User: The target is the Cupin 2 conserved barrel domain protein from Caldivirga.

Target sequence: MPLYRLSNIKGEEVNALTTRRYINGERMTLAQFMFKKGAKVKRHAHINEQFSIILTGRLRFRINNEEYIAEAGDVVHVPSNMEHEVEALEDSIVVDVYSPIREDWLKGEDKYLR

Starting binder: DPEEERALLEGFGRGLDSQLENARALGPELRAFQFRIYRRVVARSTRNPRLQLEVFREVLRRYPDVREVLEDRIRRLEAELAR

A model of the two together, with the target as the first chain:
């Protein structure tokens, strides 16, 4: 009943190097991003607090003008309204947890991904 | 402003397409939950009954199994637009 099998969701190719699949709970969004090497998420901010859990790969995060290299097993915390950008240094799979839910995505306000 | 209105409508189109795609592999119960969330967000985000009706009808066309989630809202929107 409450089981989501994310691997069964093909996902949305938001650009040539990035696929996104996600589900919403009452207060949280859980997303899985599949990045090909060189994929970028443009600098942006949102009200949602974010944890990014690196499942595989290697990514550069720039958060408030500081750079962090994140590898599998690492977690990156992005506070509410903090500007950040991401570049995949390798093919990477990342799980993002957001609170509150990503209402902007439901309204198509996601051009920074495309 | 007509350009702002068009951009808003295009945004809702992208959001609809995203939700339709993310719901493709879900069973009926989980799909219903996701579209209860979507219904609430759309209703809070616009006062345009035609836009709401358009997106909700497309969800129902694609996923008839969420009829119970959307039918009351669709019925109310249709009544509003008939006046």
């Amino acid at each position: 009943m409450p089981l989501y099998r994310l691997s069964n969701i093909k996902g949305e190719e938001v650009n040539a190097l990035t696929t996104r699949r996600y589900i919403n709970g009452e207060r949280m969004t859980l997303a899985q991003f599949m990045f090909k090497k060189g994929a970028k998420v443009k600098r942006h901010a949102h009200i949602n607090e974010q944890f990014s859990i690196i499942l595989t790969g290697r990514l550069r995060f720039r958060i408030n003008n500081e750079e962090y290299i994140a590898e599998a097993g690492d977690v990156v915390h992005v506070p509410s309204n903090m500007e950040h950008e991401v570049e995949a240094l390798e093919d990477s799979i990342v799980v993002d947890v957001y609170s509150p839910i990503r209402e902007d995505w439901l309204k198509g306000e996601d051009k920074y991904l495309r | 402003d007509p350009e702002e209105e068009r951009a808003l409508l295009e945004g809702f189109g992208r959001g609809l397409d995203s939700q339709l795609e993310n719901a493709r592999a879900l069973g009926p119960e989980l799909r219903a939950f996701q579209f209860r969330i979507y219904r609430r967000v759309v209703a809070r985000s616009t006062r345009n009954p035609r836009l709401q009706l358009e997106v909700f009808r497309e969800v129902l066309r694609r996923y008839p199994d969420v009829r119970e989630v959307l039918e009351d809202r669709i019925r109310r929107l249709e009544a509003e637009l008939a006046r």

Reply: All structures and binding outcomes here are computed predictions, not measurements.

User: The starting binder is the first reference. Its R44, in helix 2, forms a salt bridge with target E103. How does R to V at position 44 change binding?

Reply: It erodes predicted binding. Valine makes no lasting target contact, so losing the charge pair probably explains the drop.

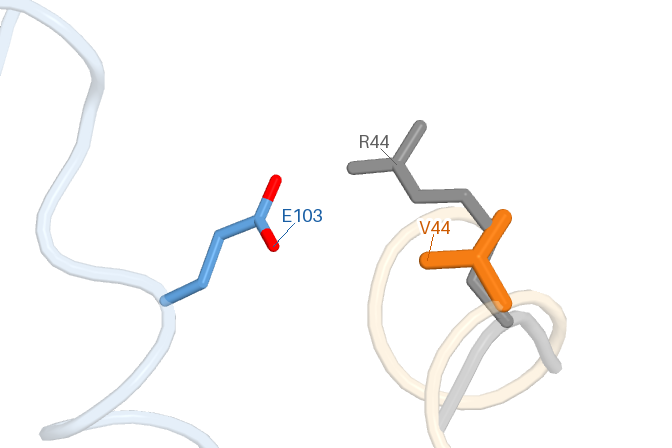
R to V at position 44 beside target E103, with the old side chain gray, the new orange and target residues blue. In every panel, a dashed line is a polar contact in that particular model; a bond that most other predictions lack is treated as absent in the text.

User: Binder I37 grazes target N24, G25, E26, I101 and L106, while V41 rests against E103 and L106. Is I to K at position 37 with V to K at 41 a help or a hindrance?

Reply: A major predicted hindrance, with no reliable binding pose. Two charged side chains may suit the hydrophobic surface around target L106 poorly.

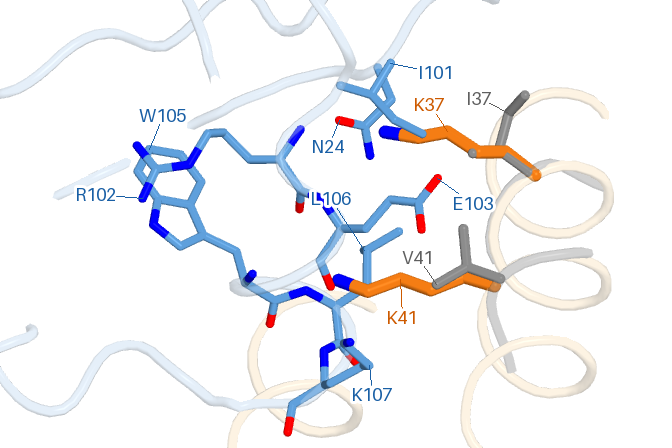
Lysines at 37 and 41, overlaid on the reference pose near target I101, E103 and L106.

User: Binder S18, in helix 1, hydrogen-bonds to target E12 and Y22; L30, in helix 2, contacts P2 and Y4. Should S to R at position 18 with L to V at 30 be avoided?

Reply: Yes, predicted binding drops sharply, and the binder's placement becomes uncertain. Arginine may crowd serine's site, or valine may fall short.

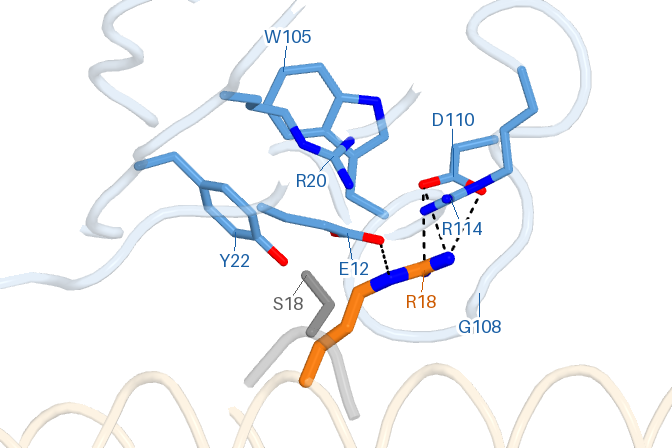
S to R at position 18 near target E12, R20 and Y22.

User: Binder Q34 hydrogen-bonds to target Y4 and the N24 backbone, and S45 touches K107. Does Q to M at position 34 with S to E at 45 make the binder less sticky?

Reply: Yes, in the prediction. M34 holds no steady contact, and binder S18 and N22 each lose a hydrogen bond. E45 pairs with target K107 but sits near negative E103, which may offset that gain.

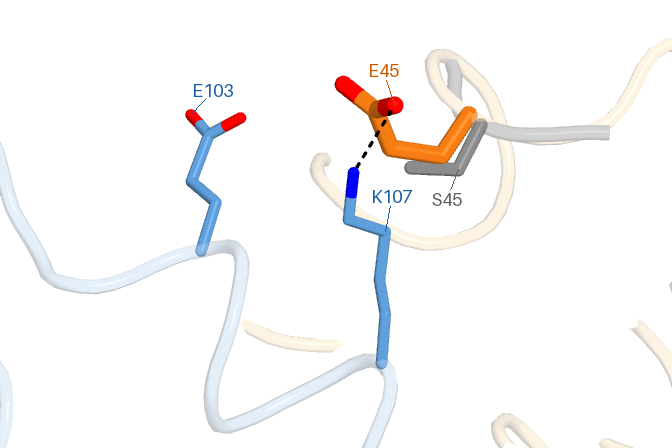
S to E at position 45 with target E103 and K107.

User: Binder N22 hydrogen-bonds to the backbone of target Y22, and E29 brushes target M1. What does N to F at position 22 with E to L at 29 do?

Reply: It weakens modelled binding. F22 lies against target Y4, I9 and I23, while L29 still only brushes M1. The backbone bond and both of binder S18's hydrogen bonds disappear, apparently outweighing the added packing.

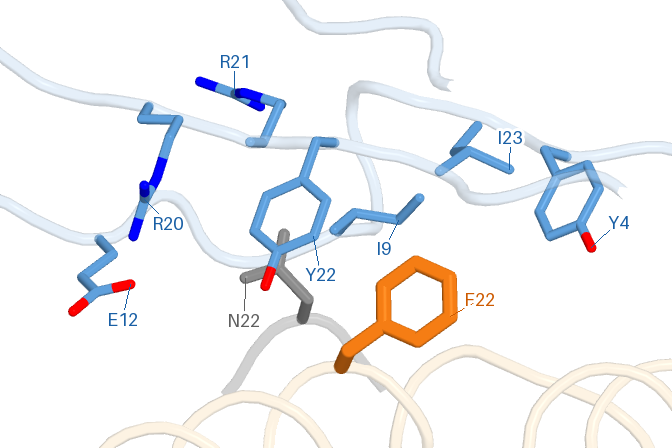
N to F at position 22 among target Y4, I9, Y22 and I23.

User: Binder Q34 bonds to target Y4 and N24, and V41 meets E103 and L106. What is your verdict on Q to S at position 34 with V to R at 41?

Reply: A large predicted hindrance, leaving no convincing pose. Serine may be too short for glutamine's bonds, and arginine too bulky for valine's place.

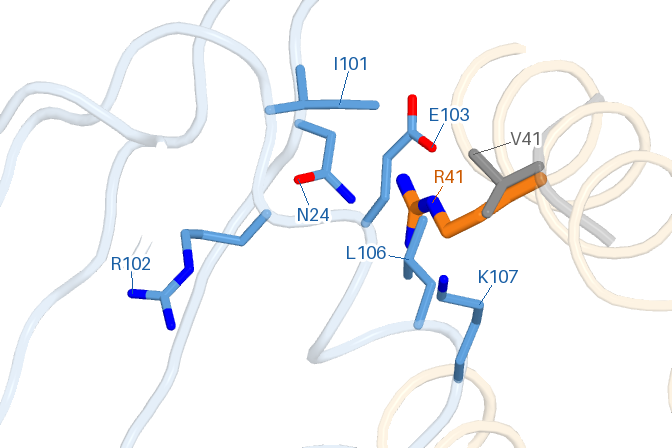
V to R at position 41, overlaid on the reference pose near target E103, L106 and K107.

User: Binder G15 skims target W105 through G108, and L30 contacts P2 and Y4. Should I avoid G to Y at position 15 with L to F at 30?

Reply: Yes, predicted binding falls. Y15 reaches target Y22, I23, N24 and L106, and F30 meets L3 and Y4. However, the binder shifts, perhaps to fit the rings, and its G11 and R14 lose their hydrogen bonds to target G108.

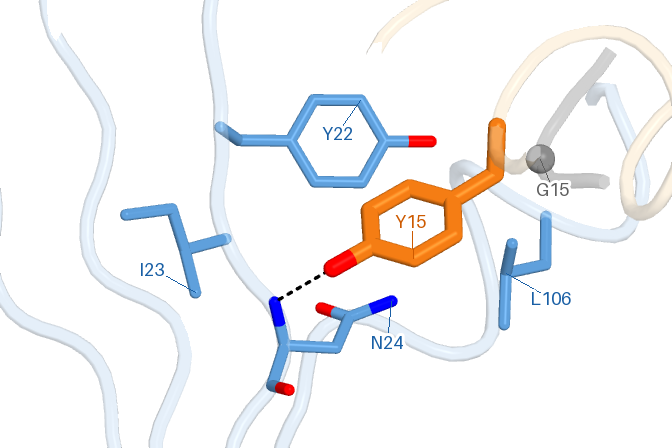
G to Y at position 15 near target Y22, I23, N24 and L106, with the reference overlaid on the new pose.

User: Binder G15 lies by target L106, and N22 bonds to target Y22. Is a candidate with G to Y at position 15 and N to Y at 22 less sticky?

Reply: Much less, by prediction. No dependable pose emerges, so crowding by two large rings is only a guess.

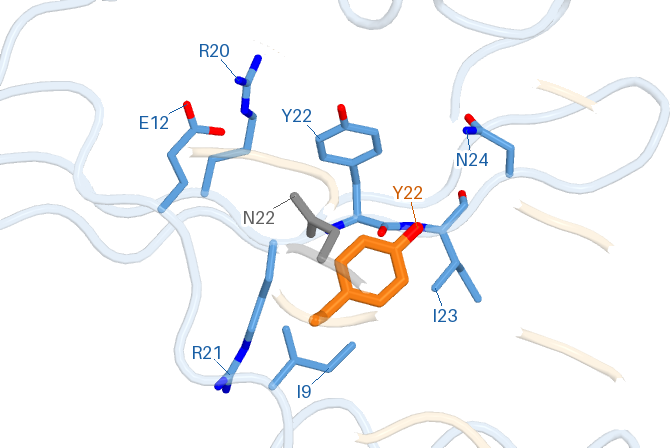
N to Y at position 22, overlaid on the reference pose near target I9, Y22 and I23.

User: Binder L30 leans on target P2 and Y4. How does L to Q at position 30 affect binding?

Reply: It boosts predicted binding, and this candidate becomes the reference. Q30 stays against target Y4 and hydrogen-bonds to the backbone of M1 and L3. Its amide probably helps by satisfying backbone groups that leucine cannot.

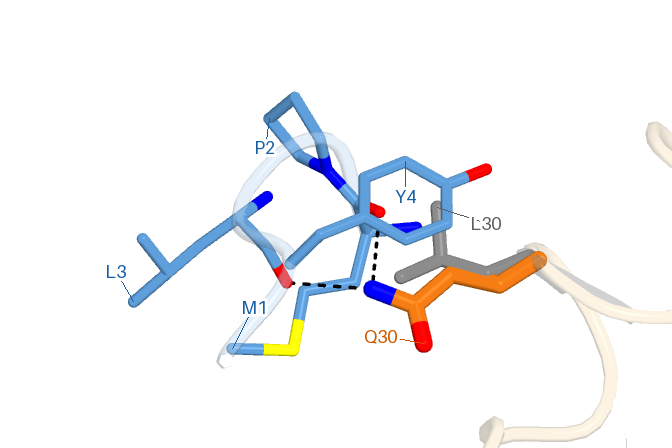
L to Q at position 30 beside target M1 through Y4.

User: Binder S18 now hydrogen-bonds to target E12, R20 and Y22. Does S to F at position 18 help or hinder?

Reply: It hinders predicted binding. The ring covers target E12 and Y22, and binder N22 loses its hold on Y22. Packing seems a poor substitute for serine's hydroxyl here.

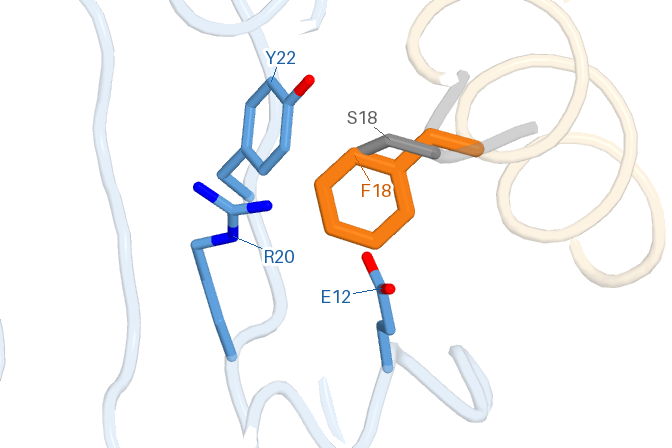
S to F at position 18 with target E12, R20 and Y22.

User: Near those S18 bonds, binder E21 grazes target K10 and G11. Should S to I at position 18 with E to W at 21 be avoided?

Reply: Yes, expected binding falls steeply, without a trustworthy pose. Losing the hydroxyl may contribute, as may tryptophan's bulk.

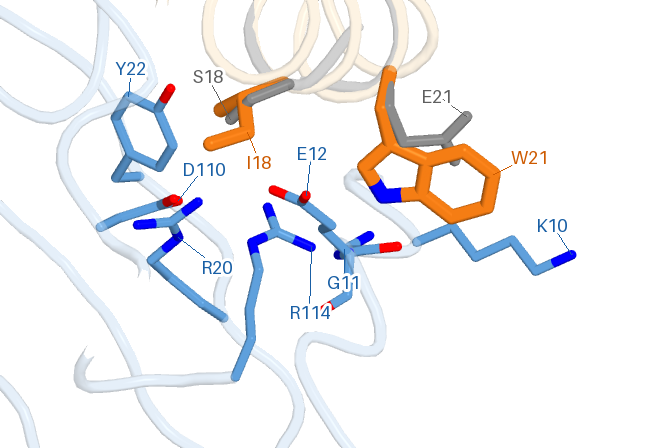
Isoleucine at 18 and tryptophan at 21, overlaid on the reference pose near target K10, G11, E12 and Y22.

User: Binder E21 skims target K10 and G11, while E29 now hydrogen-bonds to the M1 backbone. Does E to S at position 21 with E to M at 29 reduce stickiness?

Reply: Yes, as modelled. S21 merely brushes target G11, and M29 brushes M1. The lost backbone bond is a plausible cause.

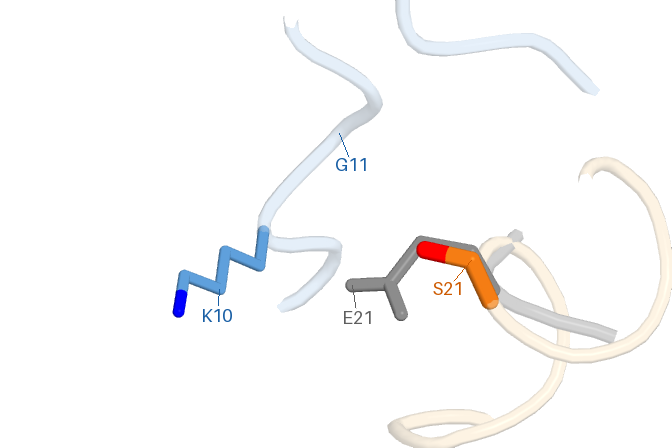
E to S at position 21 beside target K10 and G11.

User: Binder S18 bonds to target E12, R20 and Y22, and R44 pairs with E103. What follows from S to N at position 18 with R to Y at 44?

Reply: Predicted binding erodes badly. N18 bonds only to target Y22, Y44 finds no stable partner, and binder N22 loses its backbone bond. The damage at separate sites probably adds up.

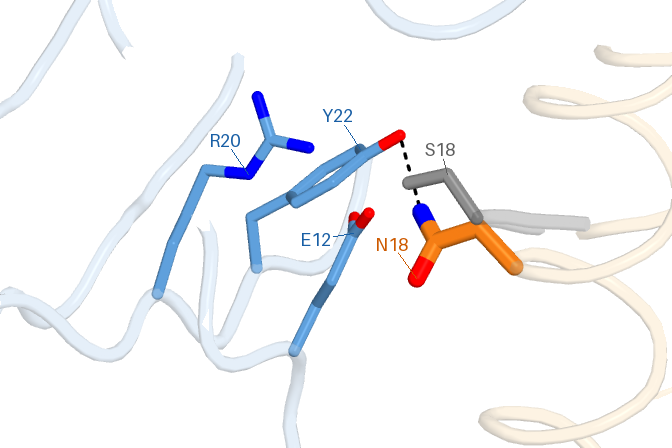
S to N at position 18 with target E12, R20 and Y22.

User: Binder E21 lightly touches target K10 and G11, and Y38 rests on L106. What is the verdict on E to V at position 21 with Y to F at 38?

Reply: A predicted help, and both mutations join the reference. V21 settles against target G11 and E12, while F38 stays on L106. Closer packing and one less negative charge near E12 may explain it, though neither mutation is tested alone.

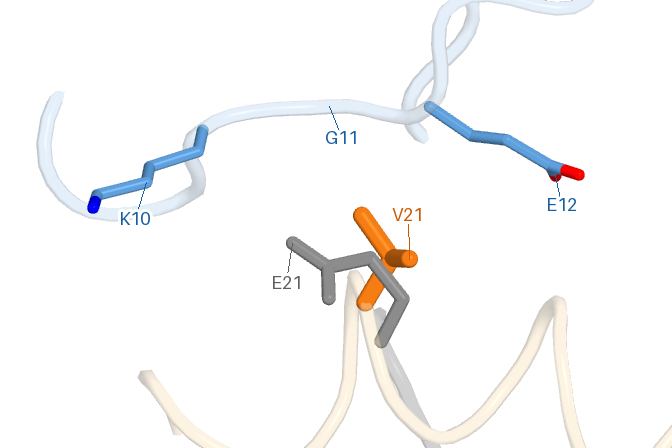
E to V at position 21 beside target K10, G11 and E12.

User: Binder F12 lies against target K107, and F33 against G25 and E26. Should I avoid F to Y at position 12 with F to Q at 33?

Reply: Yes, computed binding drops greatly. Y12 keeps target K107, but Q33 only grazes Y4. Binder I37 gains contact with target N24 and G25, seemingly too little to replace the ring, although either mutation could contribute.

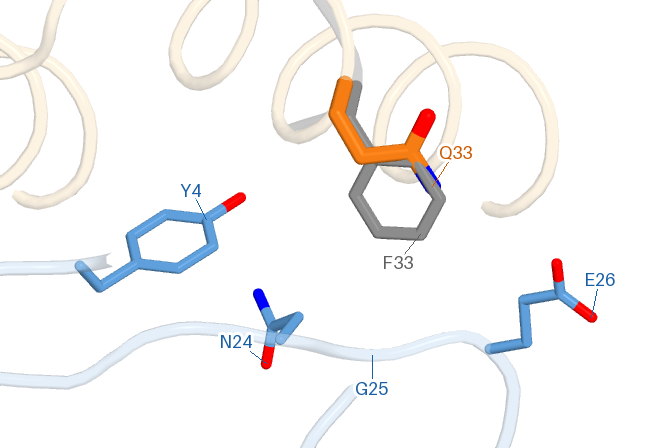
F to Q at position 33 near target Y4, N24, G25 and E26.

User: Binder L16 has no steady target contact, and Q19 touches target L106. With L to A at position 16 and Q to L at 19, is the binder less sticky?

Reply: No, it is predicted to be stickier and becomes the reference. A16 brushes target L106, while L19 rests on it and makes a backbone hydrogen bond with target Y22. Binder Q34 trades its Y4 bond for another to N24, and F38 leaves L106. Leucine may suit that hydrophobic neighbor better, but the mutations' effects cannot be separated.

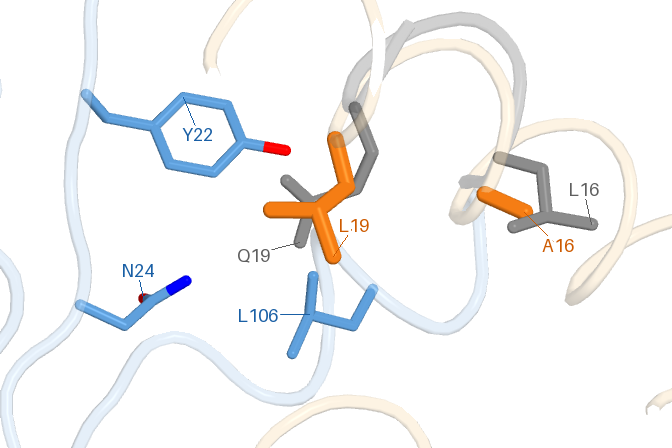
L to A at position 16 and Q to L at 19 near target Y22, N24 and L106.

User: Which candidate is best overall?

Reply: The current reference, carrying A16, L19, V21, Q30 and F38, is predicted to bind far better than the start: DPEEERALLEGFGRGADSLLVNARALGPEQRAFQFRIFRRVVARSTRNPRLQLEVFREVLRRYPDVREVLEDRIRRLEAELAR

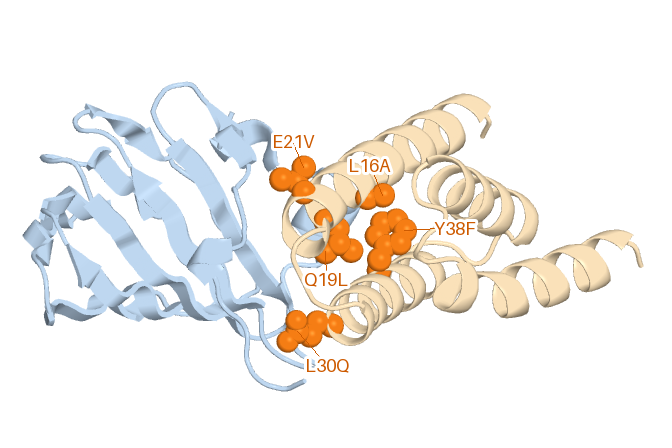
The final complex, with the target pale blue, the binder pale orange and mutated side chains as orange spheres.

User: What does this target want from a binder?

Reply: The predictions favor well-placed hydrogen bonds: a small serine at 18 for target E12, R20 and Y22, and amides at 22, 30 and 34 for the target's backbone. Binder G11 and R14 hold target G108, and a positive R44 pairs with E103.

Around these, they favor nonpolar packing: F12 on target K107, F33 on G25 and E26, V21 on E12, and L19 and V41 on L106.

They disfavor trading hydrogen bonds for bulk or removing the salt bridge. Tyrosine at binder position 15, glutamine at 33 and positive charges at 37 or 41 also look risky, though that evidence comes only from paired mutations.